# Editing a minibinder against a Frisingicoccus response regulator

The surface the binder covered centred on one helix of a response regulator from Frisingicoccus sp., where exposed hydrophobic side chains lay beside positively charged ones. The binder was a helical minibinder of 63 residues. All structures and binding effects here were computed, and none was measured.

Target sequence: MKILHLEDDVFKRKKIERILCSAGADHSVWVKNLEDGIICIEEAQNKSEPYDLIISDMYYPLKDGGRETEAGTMLLSILKDKGIDTPVIICSSARLRIPEAYECLWYSENSNWDRQLESLLRKIQEK

Starting binder sequence: MTEEEINRAIRITDRLKNSVISRYKRIKRTGDDAAKQALIDIFEELMDIREAYAAMRERLRSQ

Backbone model:
């Protein structure tokens, strides 16, 4: 399974990376800003090797070195405009409901976000 | 180990992980890349430790 992960927090990235590895997703790519994520998505589309899943935070920079903004919303809008159907999981410390996302996970010690992510990975792999 | 002891070890591990994150945030804007990497490495070790205790707890609960 080929996964793109957009995340600026190195520790959250490491937690998610461990879950992805244990689920057998050995082709994951991590980027820290929206611009690099879009480049990765376009390169994969151009090679006819599209990502199977995108995992994104809600708030992260648009460009390297930029301030955090609502980049997750922009990602979803860009994918829709480009007609890219790749499922997007929004994994955010904010408790969100985003209809355009495949699923929203609440990243909190008070939730089972990690078990929910494992379950979603299995479901997507079965397709 | 009893389940109570395992739960305490997990809580201690989680507190240590949070301390590493707090320390990283305090030095994030500095140019001390070695210190930043060391904190990331320690965090990964703490994740390994937590995983080991969680596995012990699962085995205990399945008996």

At the start, binder V20, I21 and Y24 on the first helix, with I40 and F43 on the second, gathered around target F11. Further along the second helix, binder E44, M47, D48 and E51 faced a basic strip formed by target K14, K15 and R18. Each trial edited the best design so far.

## Trial 1: E44Y/M47W

The E44Y/M47W variant was predicted to bind far more weakly than the starting design. Binder E44 had formed a salt bridge with target K14, and M47 had lain against target K14, K15 and R18. The variant could not be placed reliably. Lost charge pairing or aromatic bulk may have been responsible, and both edits were dropped.

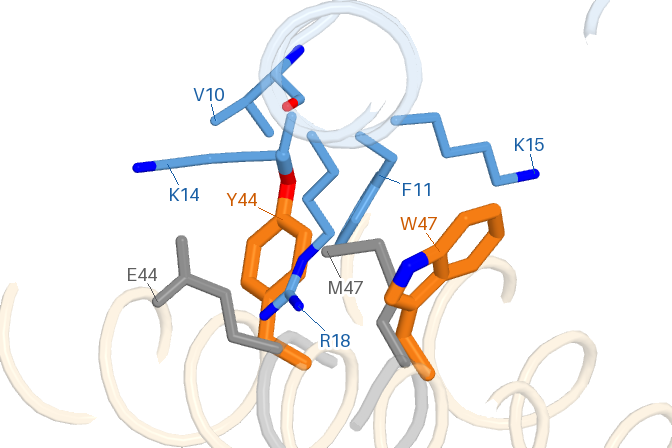
E44Y/M47W beside target V10, F11, K14, K15 and R18, with old side chains gray, new ones orange and target residues blue. Dashes in these pictures mark polar contacts in a single prediction; the description keeps to bonds found in a majority of the models.

## Trial 2: K17E/E51N

With K17E/E51N, the predicted result was improved binding. Binder K17 had put a positive charge near target K15, and glutamate turned that repulsion into a salt bridge. Meanwhile, N51 gave up the bridge to target R18 and only grazed it, and binder R50 came near the like-charged target K15. The charge reversal plausibly outweighed these costs, though it was not tested alone. Both edits were kept.

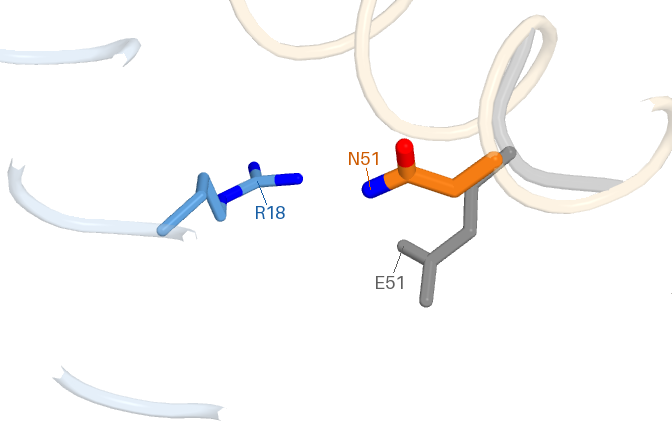
E51N beside target R18.

## Trial 3: I21A/L39G/M47L

When the binder carried I21A/L39G/M47L, its predicted affinity fell sharply. Binder I21 had rested on target F11, L39 had brushed it, and M47 had spanned the basic strip. No dependable complex emerged. Alanine offers less hydrophobic surface, glycine can loosen a helix, and leucine is less flexible than methionine, so any could have contributed. The edits were discarded.

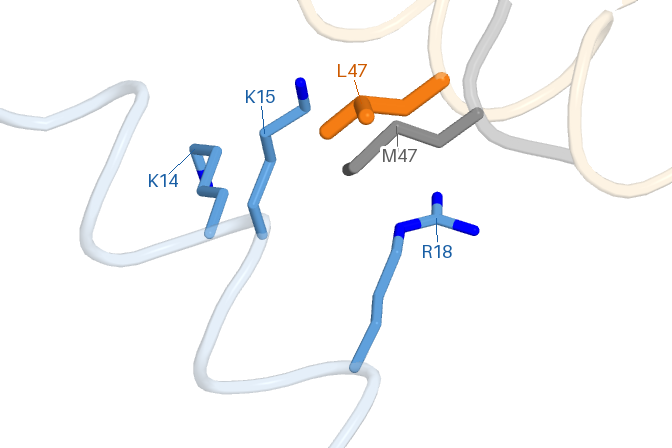
M47L beside target K14, K15 and R18.

## Trial 4: E17K/L39K/E44L

Once the binder acquired E17K/L39K/E44L, the modelled complex was much less stable. The edits removed the acids paired with target K15 and K14 and added lysines, one near target F11. The binding position became uncertain, perhaps because a more positive binder suited this basic surface poorly. None was kept.

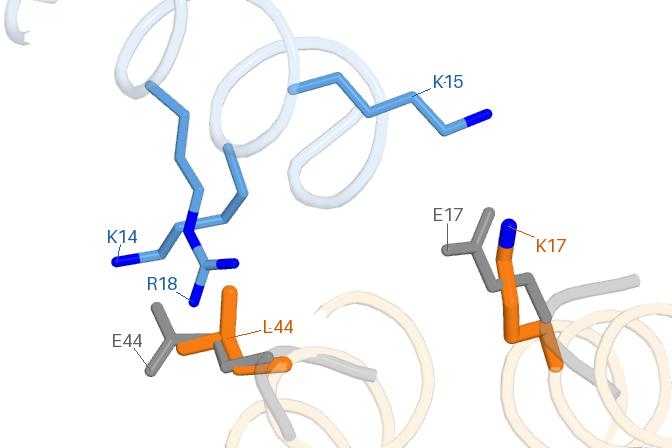
E44L and E17K beside target K14, K15 and R18.

## Trial 5: V20L

V20L was evaluated for its effect on binding, and the prediction was unfavorable. Binder V20 had touched target F11, whereas leucine made no lasting contact with the target. The larger side chain may not have fitted beside the ring, so valine stayed.

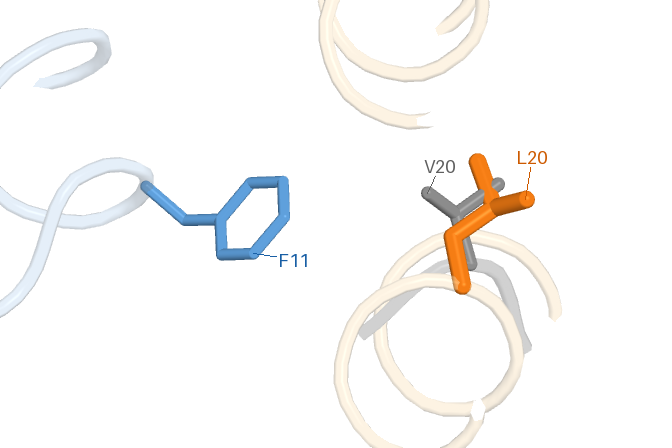
V20L beside target F11.

## Trial 6: E44D

The E44D variant was predicted to bind more weakly than the best design so far. Aspartate kept the contact and salt bridge with target K14, and binder F43 gained contact with that lysine. However, binder V20 lost target F11, Y24 lost target V10, and M47 lost target K15. The shorter acid may have shifted the binder to preserve its bridge. Glutamate stayed.

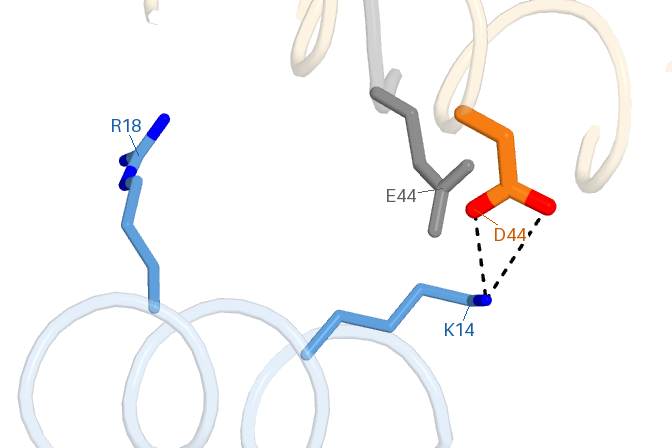
E44D beside target K14 and R18.

## Trial 7: F43R

With F43R, the predicted result was a large loss of binding. Binder F43 had lain against target F11 and K15, and the arginine variant had no reliable placement. This single edit suggested that the site needed a hydrophobic side chain and tolerated a positive charge poorly beside the target's lysines. It was rejected.

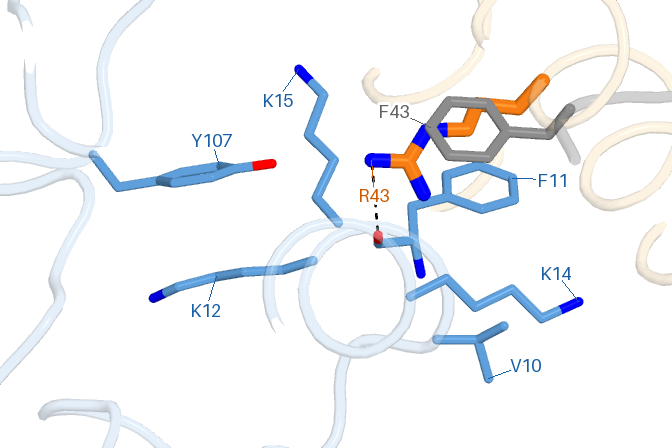
F43R beside target V10, F11, K12, K14, K15 and Y107.

## Trial 8: V20G/Y24L/E44G

When the binder carried V20G/Y24L/E44G, its predicted affinity dropped steeply. Binder V20 and Y24 had covered target F11, Y24 had also reached target V10, and E44 had paired with target K14. No trustworthy arrangement was found. Lost side chains and helices loosened by glycine were both plausible causes, and the edits were dropped.

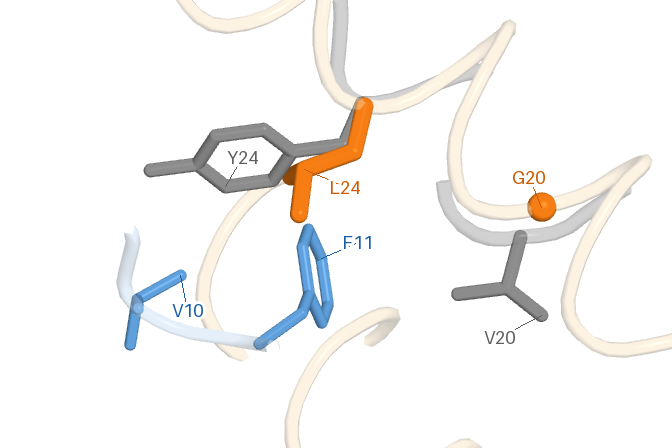
Y24L and V20G beside target V10 and F11, with the variant laid onto the earlier design's pose.

## Trial 9: Y24L/F43D

Once the binder acquired Y24L/F43D, the modelled complex was far less stable. Both aromatic rings that had met target F11 were gone, and the binder could not be positioned with confidence. Any attraction between aspartate and target K15 apparently failed to compensate, though the edits' separate effects were unknown. Neither was kept.

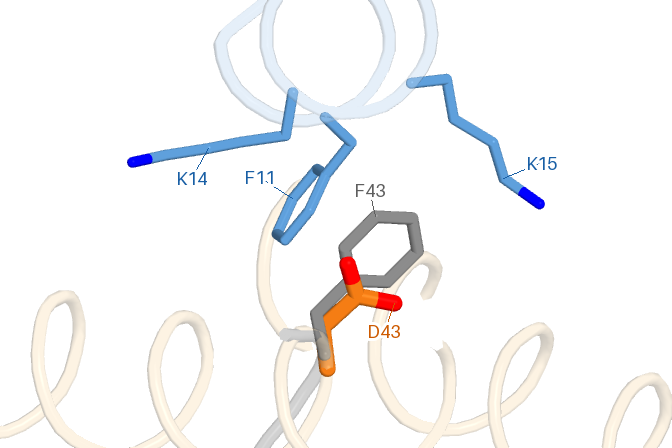
F43D beside target F11, K14 and K15, with the variant laid onto the earlier design's pose.

## Trial 10: N18R/F43I/M47E

N18R/F43I/M47E was evaluated for binding, and the prediction was strongly unfavorable. Binder N18 had hydrogen-bonded to target E109, while F43 and M47 had supplied nonpolar contact with target F11 and the basic strip. The variant's placement was unresolved. Losing that nonpolar surface may have mattered more than adding complementary charges. All three edits were discarded.

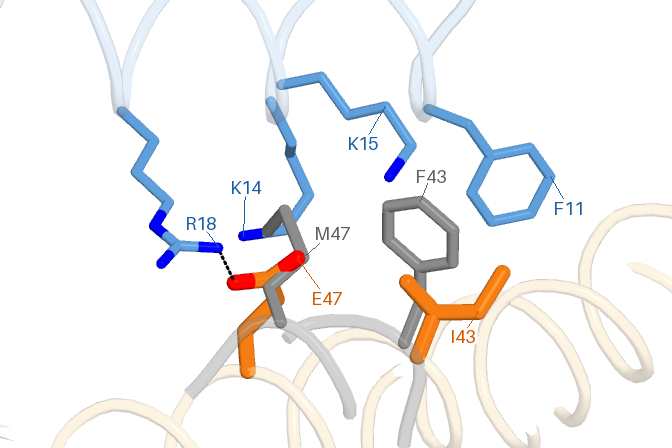
M47E and F43I beside target F11, K14, K15 and R18.

## Trial 11: K25R/A54V

The K25R/A54V variant was predicted to bind more strongly than the best design so far. Binder K25 had made no persistent contact, but arginine formed a salt bridge with D9 in a target loop. Position 54 stayed clear of the target with either residue. Arginine's reach and broad charged group offered the likelier explanation, although neither edit was isolated. Both were carried forward.

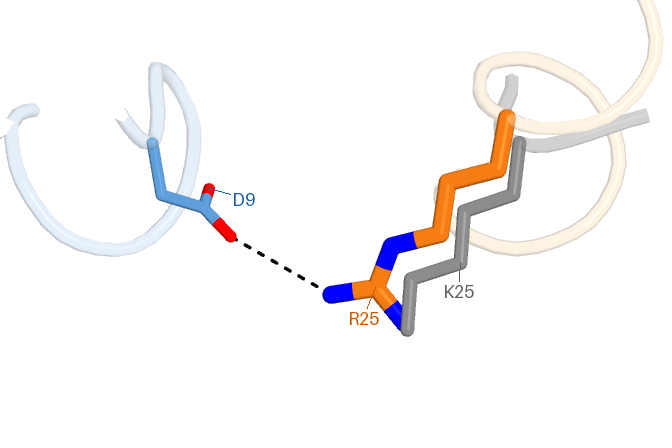
K25R beside target D9.

## Trial 12: N51D

With N51D, the predicted result was better binding. Binder N51 had only grazed target R18, and the similarly sized aspartate formed a salt bridge with it. This restored the kind of pairing the original glutamate had made, which probably explained the gain. The edit was kept.

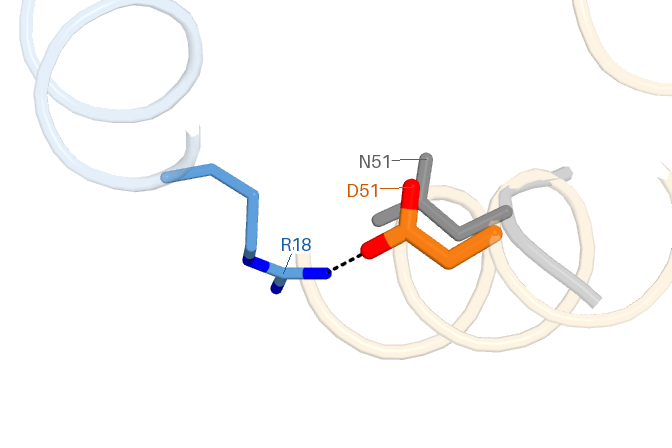
N51D beside target R18.

## Trial 13: E58L

When the binder carried E58L, its predicted affinity held about steady. Binder E58 had formed a salt bridge with target R115, and leucine made no regular contact. That bridge therefore seemed to contribute little. The edit was not adopted.

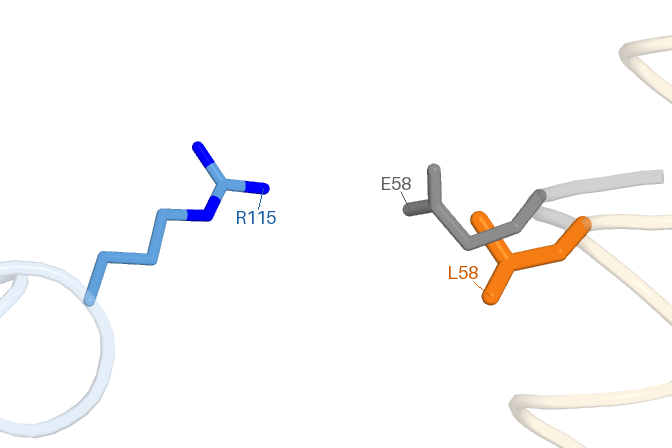
E58L beside target R115.

## Trial 14: Y24F/E58D

Once the binder acquired Y24F/E58D, the modelled complex was about as stable as before. Binder F24 kept tyrosine's contact with target F11 but lost target V10, while D58 preserved the bridge to target R115. The ring at position 24 appeared to matter more than its hydroxyl. Neither edit was taken forward from this trial.

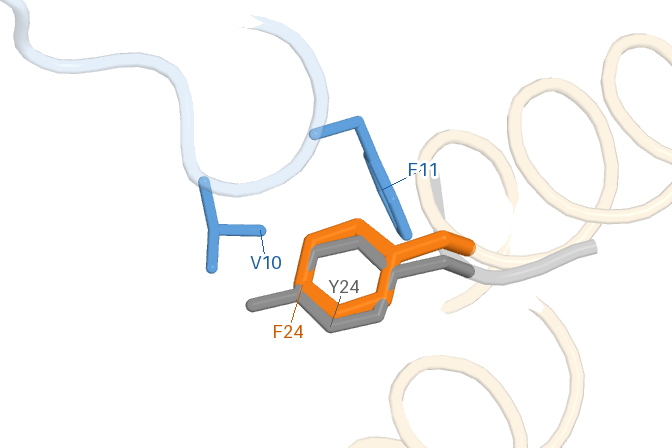
Y24F beside target V10 and F11.

## Trial 15: D48P

D48P was evaluated for binding, and the prediction was markedly unfavorable. Binder D48 had formed a salt bridge with target R18. Proline lay against that arginine, as binder D51 now did too, but it offered no charge. It also lacks a backbone NH and may have distorted the second helix. Aspartate stayed.

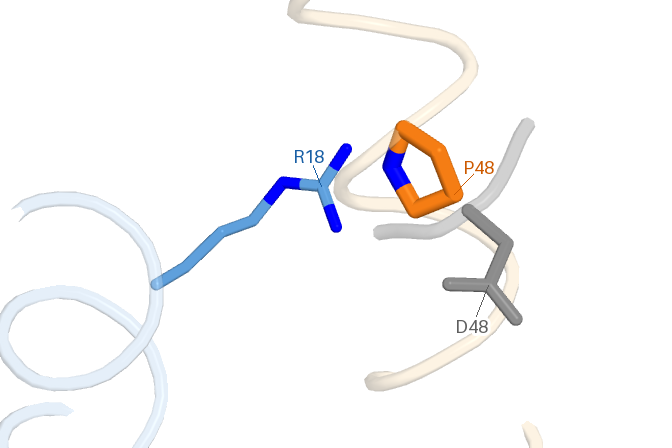
D48P beside target R18.

## Trial 16: N18R/I40L/E58D

The N18R/I40L/E58D variant was predicted to bind more strongly than the best design so far. Binder N18 had by then made only slight contact with target E109, and arginine formed a salt bridge with it. Binder L40 retained contact with target V10 and F11, and D58 remained paired with target R115. Elsewhere, binder E44 gained a bridge to target R18, and binder D14 came against target E109.

The new charge pairs may have driven the gain, but no edit was isolated. The result did suggest that the substitutions at 43 and 47, rather than N18R, had caused the loss in trial 10. All three edits were kept.

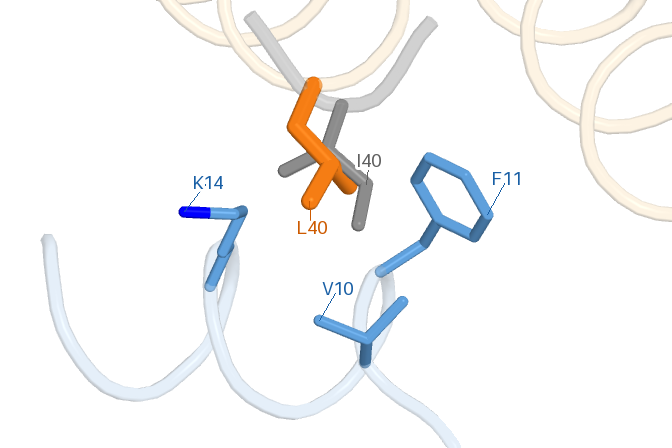
I40L beside target V10, F11 and K14.

## The final design

Trial 16 gave the best design overall, with a confidently modelled interface and much stronger predicted binding than the start. Its net edits were K17E/N18R/K25R/I40L/E51D/A54V/E58D.

Final binder sequence: MTEEEINRAIRITDRLERSVISRYRRIKRTGDDAAKQALLDIFEELMDIRDAYVAMRDRLRSQ

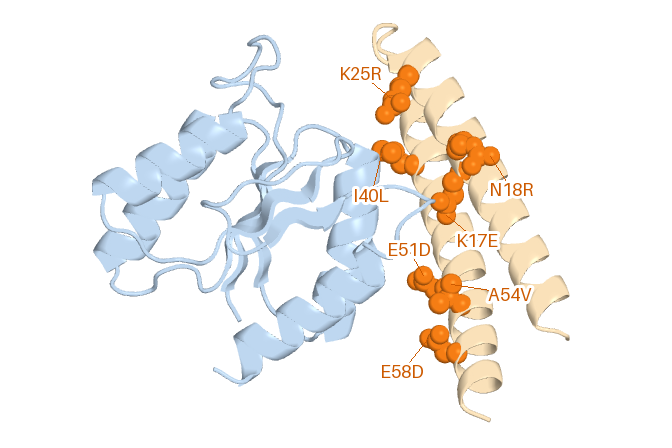
The whole final complex, with the target pale blue, the binder pale orange and side chains that differ from the start shown as orange spheres.

## What the target wanted from a binder

The predictions favored a hydrophobic cluster around target V10 and F11, built from binder I21, an aromatic ring at 24, leucine or isoleucine at 40, and F43. Valine did better than leucine at binder position 20, although it made no steady contact in the final complex. Binder M47 lay along the basic strip, and every variant replacing it fared badly, always alongside other edits.

Around that cluster, the predictions favored complementary charges. Binder E17 met target K15, binder E44 met target K14 and R18, and binder D48 and D51 met target R18. Length mattered at 44, where glutamate outperformed aspartate. Arginines at binder positions 18 and 25 reached the acidic loop residues E109 and D9 of the target, while the acid at binder position 58 seemed dispensable. Like charges remained between binder R50 and target K15, and between binder D14 and target E109, and changes there went untested.

The predictions argued against replacing binder F43 with a charged residue, removing the acids facing the target's basic strip, and putting proline or, less certainly, glycine into the interface helices.